A glutamine on a strand of a bacterial BrnT family toxin lay in the middle of the site studied here, flanked by hydrophobic side chains and close to an acidic loop. The binder was a nanobody, numbered sequentially along its chain rather than by an antibody scheme. All structures and binding effects were computational predictions, and nothing was measured experimentally.

Target sequence: MIKFDWDPAKAASNLRKHGVSFEEAKSVFYDEFAIQFYDASHSSDEERFLMLGMSSGAHLLLVCHCERDSGGVIRIISARKATQHESSFYGQ

Starting nanobody: EVQLQESGGGLVQAGGSLRLSCAASGSILSKYNAGWYRQAPGKQREVVAVILRRGRIIYVDSVKGRFTISRDNAKNTVYLQMNSLKPEDTAVYYCNVWRNGADYRNEWGKGTLVTVSS

Co-folded model of the target and the binder:
């Protein structure tokens, strides 16, 4: 089972802004067809990744995450529905 | 614990070809989705091509028809055949493997430089 964490304040803000709960976002990491991108827009000492995948709610999401404990924990940073352009990568 | 080593980069003239290899060790590559990504100087790292564990292949539009991703599970290696190279293809190329599900993994190689001269 994958371990997840996140900042509860970020989760609440993300739900208000994007309509996506981090509970739903976790489900993208169980989509075997999900596609990974690198998130170079972040300049911290943590590398960030983007996972494009189908959620338990049947939404195509883009989930920004980083990894802790040598990949033992996934930290969810943000999540939103994919744009039309992003969706074209998944639908190919 | 999968470890990745890219090779095959170098200097090539426009119109030429290169084949990149990504050798995996420490685990069986067939358990993973794999992809090639690239980062040009001063630009963001971007997807080039992906081959999913079940065989689906995806290319970014700028490389369709020129690049071919493949895997050889017996050699535990992912390849990127790059034909009709353009100066715009100059970048460090990174191999990545990932697996979603209960045994999640996400691993990157260290990169190999491709330089395409005009």
């Amino acid at each position: 089972m994958i371990k997840f964490d996140w900042d509860p304040a970020k989760a609440a803000s993300n739900l208000r802004k994007h309509g996506v709960s981090f509970e739903e976002a976790k489900s993208v990491f169980y989509d075997e067809f999900a596609i990974q991108f690198y998130d170079a827009s972040h300049s911290s000492d943590e590398e960030r990744f983007l996972m494009l995948g189908m959620s338990s709610g049947a939404h195509l999401l883009l989930v920004c995450h980083c990894e802790r404990d040598s990949g033992g924990v996934i930290r969810i940073i943000s999540a939103r529905k994919a744009t039309q352009h992003e969706s074209s990568f998944y639908g190919q | 614990e999968v470890q990745l080593q890219e090779s095959g980069g170098g200097l090539v003239q426009a119109g030429g070809s290169l084949r990149l290899s990504c050798a995996a060790s420490g685990s069986i590559l067939s358990k993973y989705n794999a992809g090639w990504y690239r980062q040009a100087p001063g630009k963001q790292r971007e997807v080039v091509a992906v081959i999913l564990r079940r065989g689906r292949i995806i290319y970014v539009d700028s490389v369709k028809g020129r690049f071919t991703i493949s895997r050889d599970n017996a050699k535990n290696t992912v390849y990127l055949q790059m034909n009709s190279l353009k100066p715009e293809d100059t970048a460090v190329y990174y191999c990545n493997v990932w697996r979603n599900g209960a045994d999640y993994r996400n691993e990157w190689g260290k990169g190999t430089l491709v330089t395409v001269s005009s």

In the starting model, that glutamine, target Gln36, was hydrogen-bonded by binder Tyr37, Asn96 and Asn106. The binder's CDR3 loop reached target Phe29, Met51 and Glu67, while CDR2 ran from target Glu32 to the C-terminal tail. Every swap was made in the binder, on the best design so far, called the current lead.

The first design changed alanine 102 to proline and tyrosine 104 to phenylalanine, both in CDR3, and computed binding went up. Without its hydroxyl, residue 104 lost a hydrogen bond to target Glu67, but it kept target Ile2, Phe29 and Ile74 and added Met51. Pro102 settled against target Tyr30, which alanine had only grazed. A nonpolar ring and a stiffer loop may both have suited this largely hydrophobic patch. The pair became the current lead.

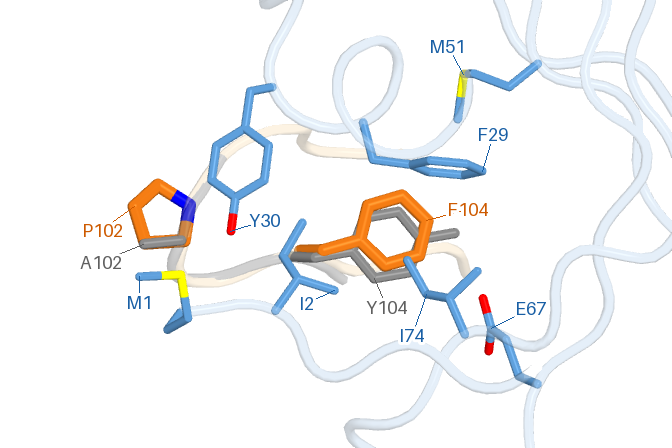
Tyrosine 104 to phenylalanine and alanine 102 to proline are shown with old side chains gray, new ones orange, and target residues, including Phe29, Tyr30 and Glu67, blue. Dashes in these pictures mark polar contacts in a single prediction; the description keeps to bonds found in a majority of the models.

Swapping isoleucine 58 to histidine in CDR2 and tryptophan 98 to histidine in CDR3 had a large negative predicted effect. His58 moved from target Gln92 to Phe89. His98 kept target Met51 but lost tryptophan's contacts with Ile35 and Gln36 and its bond to the Ala34 backbone. The smaller ring probably covered too little of the strand.

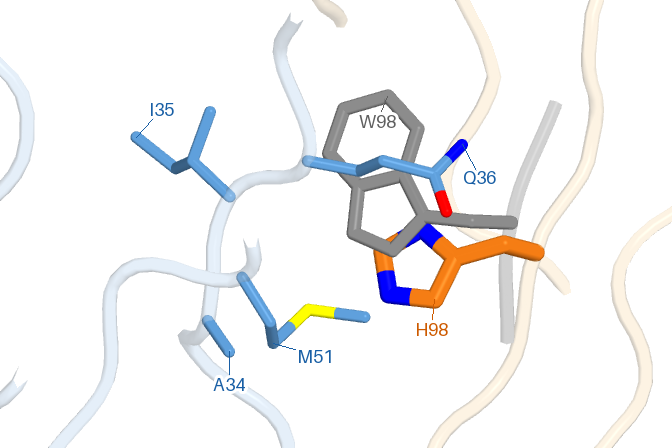
Tryptophan 98 to histidine is shown with target Ala34, Ile35, Gln36 and Met51.

With asparagine 33 to threonine, isoleucine 58 to threonine, asparagine 100 to leucine and phenylalanine 104 to tyrosine, computed binding fell steeply. Leu100, lacking a polar side chain, gave up hydrogen bonds to the backbone of target Val28 and Asp31. Tyr104 regained target Glu67 but left Phe29 and Met51. Thr58 added target Phe89, and Thr33 in CDR1 stayed peripheral. The lost backbone bonds were one plausible cost.

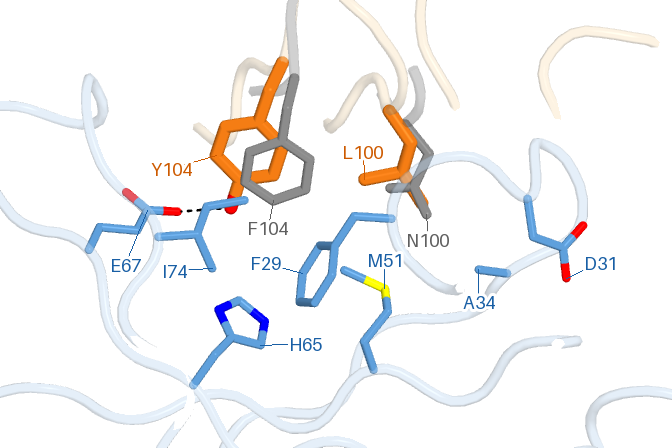
Phenylalanine 104 to tyrosine and asparagine 100 to leucine are shown with target Phe29, Asp31, Met51 and Glu67.

Another design combined asparagine 33 to tyrosine, tyrosine 59 to aspartate, asparagine 96 to glutamate and phenylalanine 104 to isoleucine. Its predicted effect was strongly negative, and no reliable complex emerged. Only Phe104 had been well engaged, so losing its ring was a suspect, as was adding negative charge opposite an acidic site.

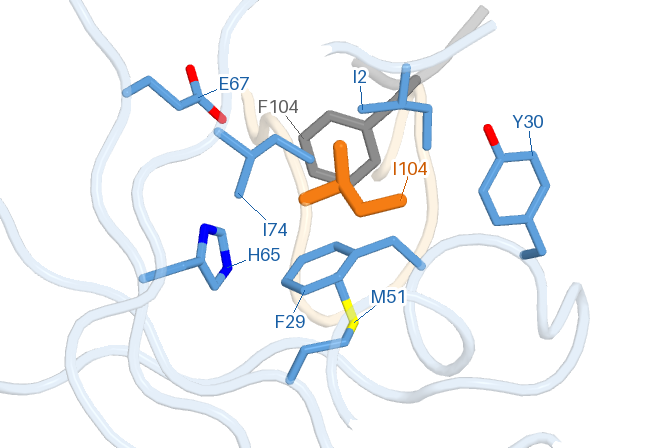
Phenylalanine 104 to isoleucine is overlaid on the earlier pose beside target Ile2, Phe29, Met51 and Ile74.

Computed binding went down when CDR2 received leucine 52 to tyrosine and isoleucine 58 to tyrosine. Tyr52 lay against target Phe33 and bonded to its backbone, and Tyr58 added target Phe89. However, binder Arg56 lost its bond to the target Tyr90 backbone, and binder Trp98 left target Met51. The bulkier rings may have made their contacts at the expense of others.

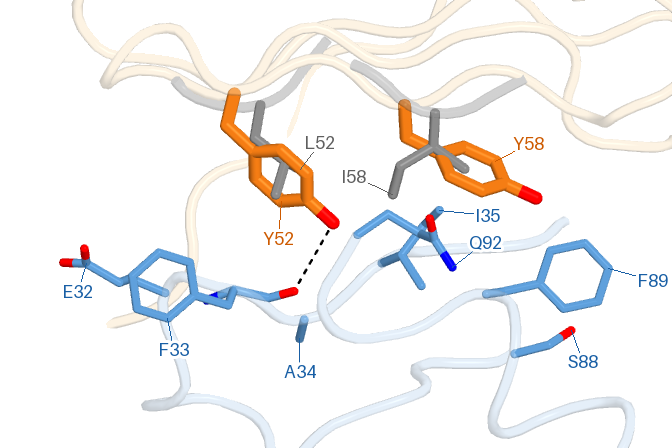
Isoleucine 58 to tyrosine and leucine 52 to tyrosine are shown with target Phe33, Phe89 and Gln92.

The next design carried leucine 29 to serine and lysine 31 to arginine in CDR1, with leucine 52 to histidine and arginine 53 to serine in CDR2. The predicted effect was positive. Where leucine had hardly reached the target, His52 bonded to the backbone of Glu32, Phe33 and Ala34 and rested on Phe33 and Ile35. A compact ring with polar nitrogens seemed well matched to this exposed backbone, though it was not tested alone. Arg31 took over the salt bridge to target Glu32 from residue 53, and Ser29 made no lasting contact. Binder Tyr37 also shifted its backbone bond from target Gln36 to Tyr38. All four swaps passed into the current lead.

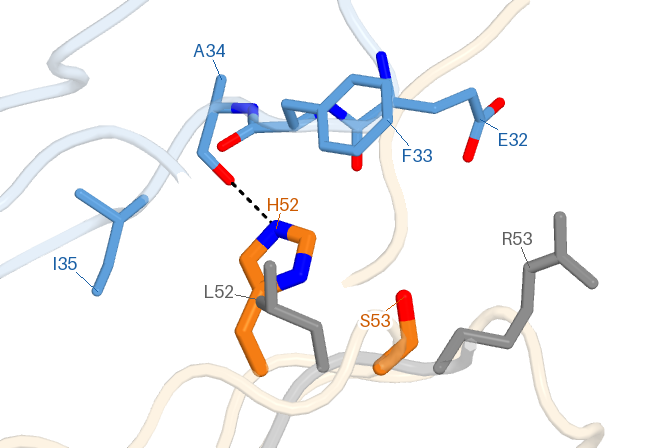
Leucine 52 to histidine and arginine 53 to serine are shown with target Glu32, Phe33, Ala34 and Ile35.

Isoleucine 58 to phenylalanine, paired with asparagine 100 to serine, sent computed binding sharply down. Phe58 kept target Phe89 but lost Ile35. The shorter Ser100 held the target Asp31 backbone and touched Tyr30, yet lost Val28, Phe29 and Met51. Binder Tyr37 returned to target Gln36 and the Arg31 salt bridge disappeared, suggesting that the whole nanobody had shifted.

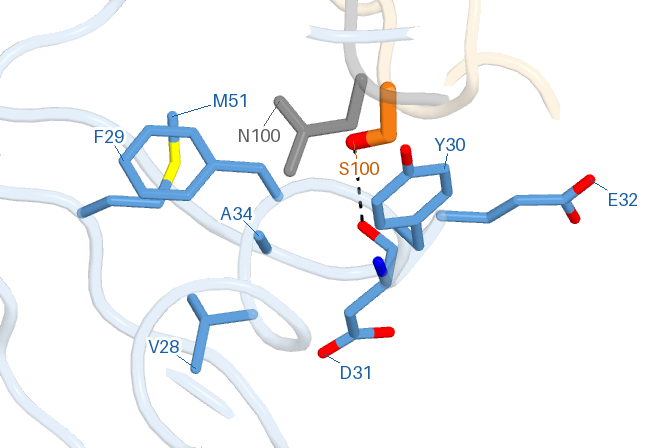
Asparagine 100 to serine is shown with target Val28, Phe29, Asp31 and Met51.

For asparagine 100 to arginine with phenylalanine 104 to tyrosine, the predicted effect was heavily negative. Arg100 stretched along target Phe29 to Glu32, making backbone bonds but leaving Val28 and Met51. Tyr104 bonded to target Gln36 and Glu67, again leaving Phe29 and Met51. The new polar contacts apparently did not make up for the lost hydrophobic ones.

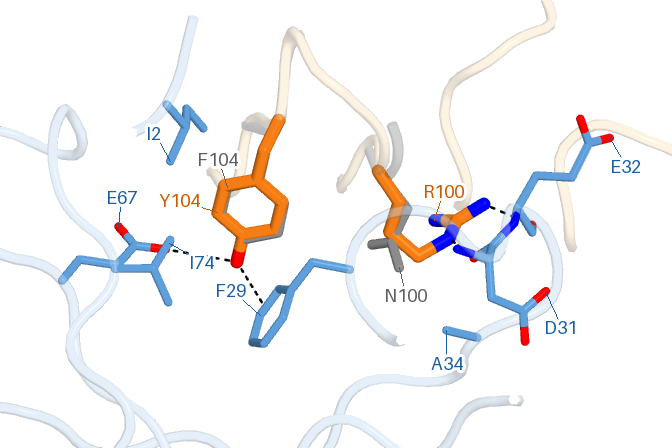
Asparagine 100 to arginine and phenylalanine 104 to tyrosine are shown with target Phe29, Asp31, Glu32 and Glu67.

After arginine 56 to lysine in CDR2 and glycine 101 to serine in CDR3, computed binding rose. Lys56 preserved the bond to the target Ser88 backbone and leaned on Phe89 instead of Gln92, while binder Ile58 gained target Phe37. Ser101 lost glycine's backbone bond to target Phe29, but binder Asn100 bonded there instead, releasing target Asp31 and Met51. Binder Phe104 gained target His65, and Arg31 lost its salt bridge. With gains and losses so mixed, the contacts gave no clear explanation. This design became the current lead.

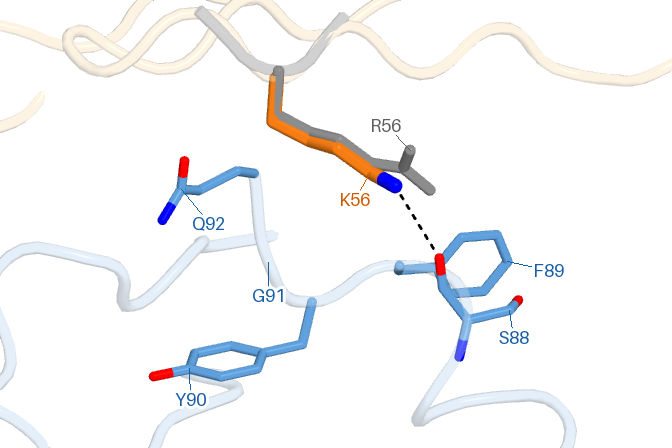
Arginine 56 to lysine is shown with target Ser88, Phe89 and Gln92.

Changing histidine 52 to tyrosine and lysine 56 to arginine lowered computed binding greatly. Tyr52 still bonded to the target backbone, at Phe33 and Ala34, but lost Glu32 and Ile35. Arg56 left target Ser88 and Phe89 for Phe33 and the Tyr90 backbone. The larger side chains may have unseated CDR2, since binder Val50 also lost target Phe37.

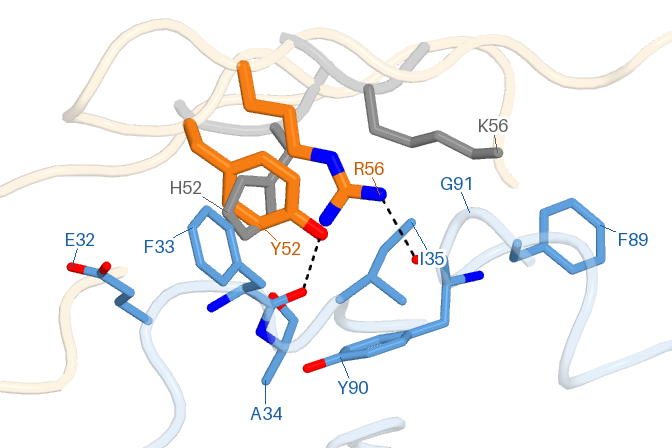
Histidine 52 to tyrosine and lysine 56 to arginine are shown with target Glu32, Phe33, Ile35 and Phe89.

A large negative predicted effect followed isoleucine 58 to valine and asparagine 106 to lysine. In CDR3, Lys106 kept the bond to target Gln36, added one to His65 and formed a salt bridge with Glu67, but left Phe49. Val58, a carbon shorter, lost target Ile35 and Phe37, as did binder Val50. The charge pair apparently could not offset this thinner hydrophobic packing.

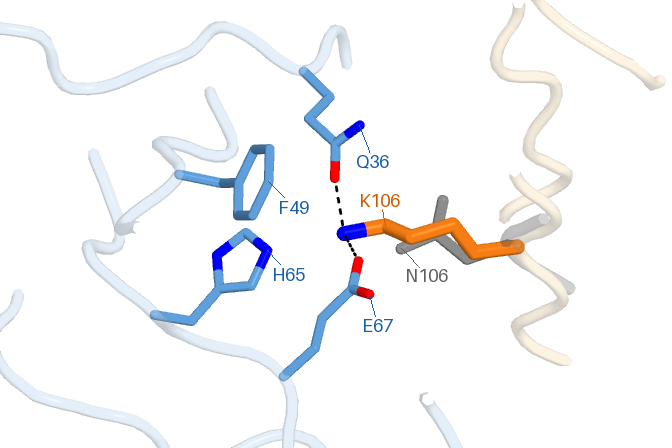
Asparagine 106 to lysine is shown with target Gln36, Phe49, His65 and Glu67, the old binder overlaid on the new pose.

With histidine 52 to methionine and asparagine 100 to isoleucine, computed binding dropped a long way. Met52 still lay on target Phe33 and Ile35, and Ile100 spread from target Phe29 to Glu32, but the backbone hydrogen bonds at both positions vanished. Nonpolar contact alone seemed insufficient along this loop.

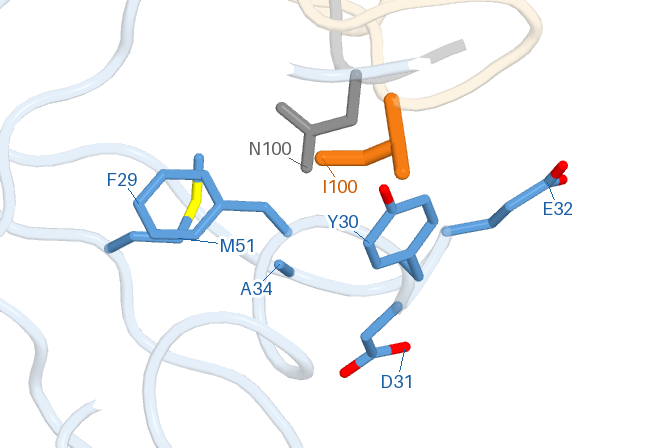
Asparagine 100 to isoleucine is shown with target Phe29, Tyr30, Asp31 and Glu32.

Tryptophan 98 to phenylalanine plus asparagine 106 to tryptophan had a severely negative predicted effect, and the complex could not be modelled with confidence. Both original residues had met target Gln36. Shrinking one while replacing the other's amide with a bulky ring may have spoiled that fit.

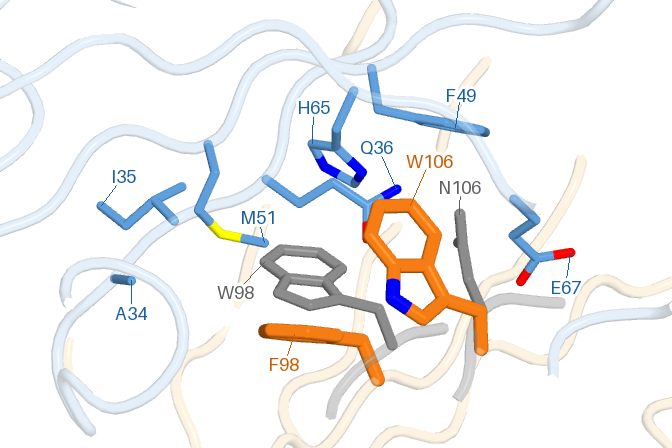
Asparagine 106 to tryptophan and tryptophan 98 to phenylalanine are shown with target Ile35, Gln36 and Phe49.

A broader CDR3 design introduced tryptophan 98 to tyrosine, asparagine 100 to tyrosine, phenylalanine 104 to proline and asparagine 106 to glutamine. Computed binding plunged, and the pose was uncertain. These positions had held target Phe29, Gln36 and Ile74, among others, so no single cause could be assigned.

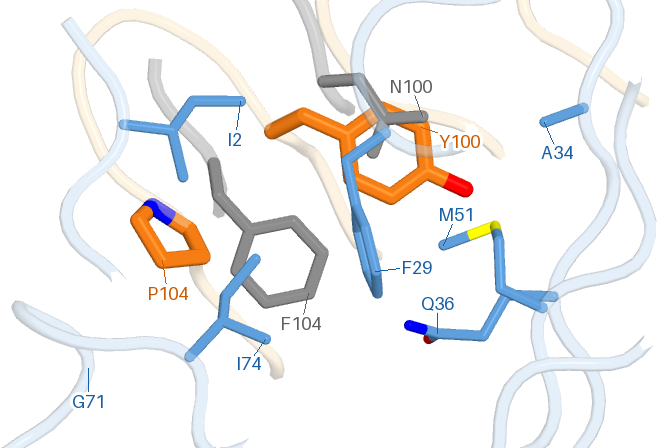
Phenylalanine 104 to proline and asparagine 100 to tyrosine are shown with target Ile2, Phe29 and Ile74.

When histidine 52 to phenylalanine was combined with proline 102 to aspartate, the predicted effect was again strongly negative. Asp102 gained a backbone bond to target Met1 and contact with Tyr30. Phe52 kept target Phe33 and Ile35 and reached Gly91, but lost the bonds to Glu32 and Ala34, suggesting that histidine offered more than a flat ring.

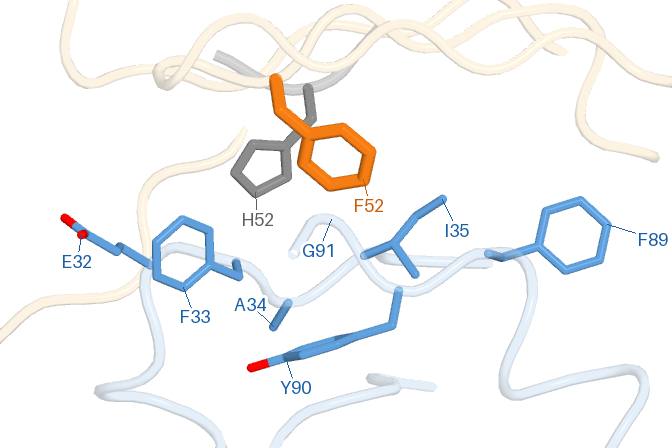
Histidine 52 to phenylalanine is shown with target Glu32, Phe33, Ala34 and Ile35.

Computed binding fell far with tryptophan 98 to glutamate and asparagine 106 to isoleucine, and no dependable pose was found. Glutamate replaced the ring over target Ile35 with a charge, and isoleucine could not supply a side-chain bond to target Gln36. Either could have been responsible.

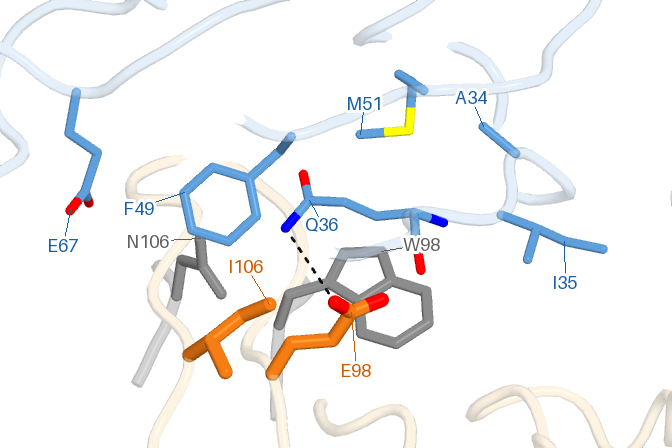
Tryptophan 98 to glutamate and asparagine 106 to isoleucine are shown with target Ile35, Gln36 and Phe49.

Arginine 54 to tyrosine, lysine 56 to alanine, phenylalanine 104 to leucine and asparagine 106 to threonine together had a large negative predicted effect. The binder's placement was unresolved. The swaps removed the charge that had paired with target Glu32 and trimmed side chains facing target Phe89, Ile74 and Gln36, probably weakening both loops.

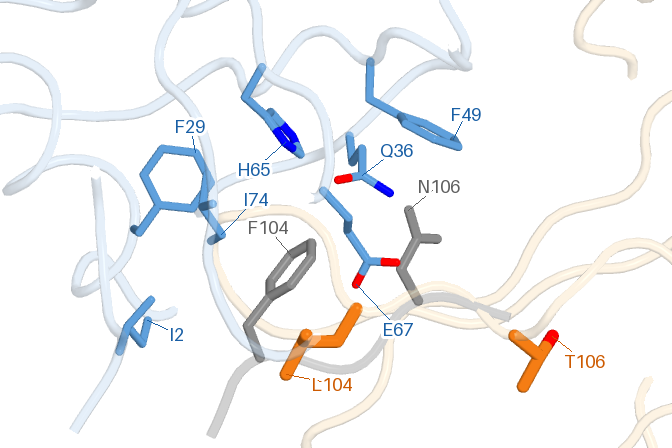
Phenylalanine 104 to leucine and asparagine 106 to threonine are overlaid on the earlier pose beside target Ile2, Gln36, Phe49 and Ile74.

A design with lysine 56 to arginine, isoleucine 58 to glutamine, asparagine 96 to tyrosine and phenylalanine 104 to glycine also drove computed binding far down, leaving no trustworthy model. Glutamine brought polarity to the cluster of target Ile35, Phe37 and Phe89, and glycine removed the ring against target Ile2 and Ile74. Both were plausible, unproven causes.

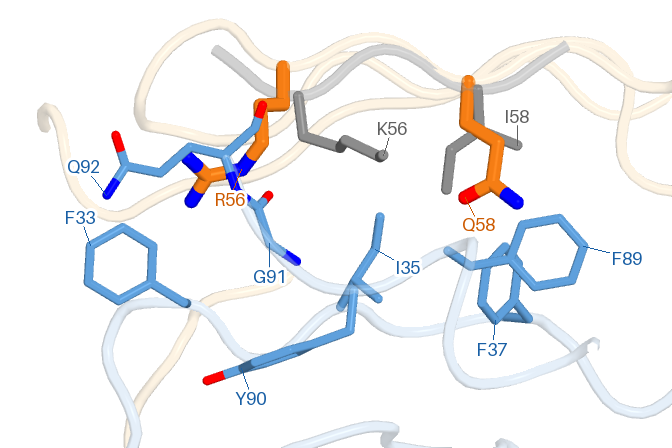
Lysine 56 to arginine and isoleucine 58 to glutamine are overlaid on the earlier pose beside target Ile35, Phe37 and Phe89.

The best design overall carried Ser29, Arg31, His52, Ser53, Lys56, Ser101, Pro102 and Phe104. Its computed binding was far above that of the start, and its interface was modelled with confidence.

Final nanobody: EVQLQESGGGLVQAGGSLRLSCAASGSISSRYNAGWYRQAPGKQREVVAVIHSRGKIIYVDSVKGRFTISRDNAKNTVYLQMNSLKPEDTAVYYCNVWRNSPDFRNEWGKGTLVTVSS

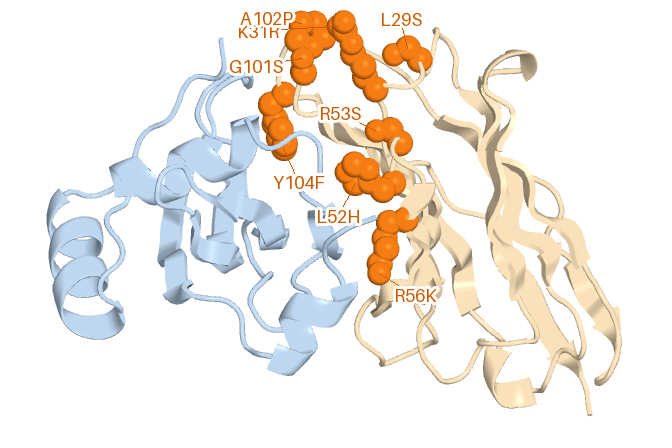
The final complex is shown with the target pale blue, the binder pale orange, and side chains that differ from the start as orange spheres.

Because swaps always came in groups, the preferences at single positions remained inferences. In CDR2, the predictions favored histidine at 52, able both to pack and to bond to the target Glu32 and Ala34 backbone, and branched, hydrophobic Ile58 with Val50 over target Ile35 and Phe37. Beside these, Arg54 paired with target Glu32, and Lys56 met target Ser88 and Phe89. In CDR3, they favored a broad Trp98 ring over target Ile35 and Gln36, small amides at 100 and 106 bonding to the target Phe29 backbone and Gln36, and a nonpolar aromatic at 104 against target Ile2 and Ile74. Framework Tyr37, Arg45 and Trp108 gathered around target Tyr38.

The predictions disfavored shrinking Trp98 or Phe104, altering the size or polarity of Ile58, and putting purely hydrophobic or longer side chains at 52, 100 or 106. Added bonds to target Glu67 never came with a rise in computed binding. This target appeared to want close hydrophobic packing on its strands, edged by compact polar groups that satisfied its exposed backbone.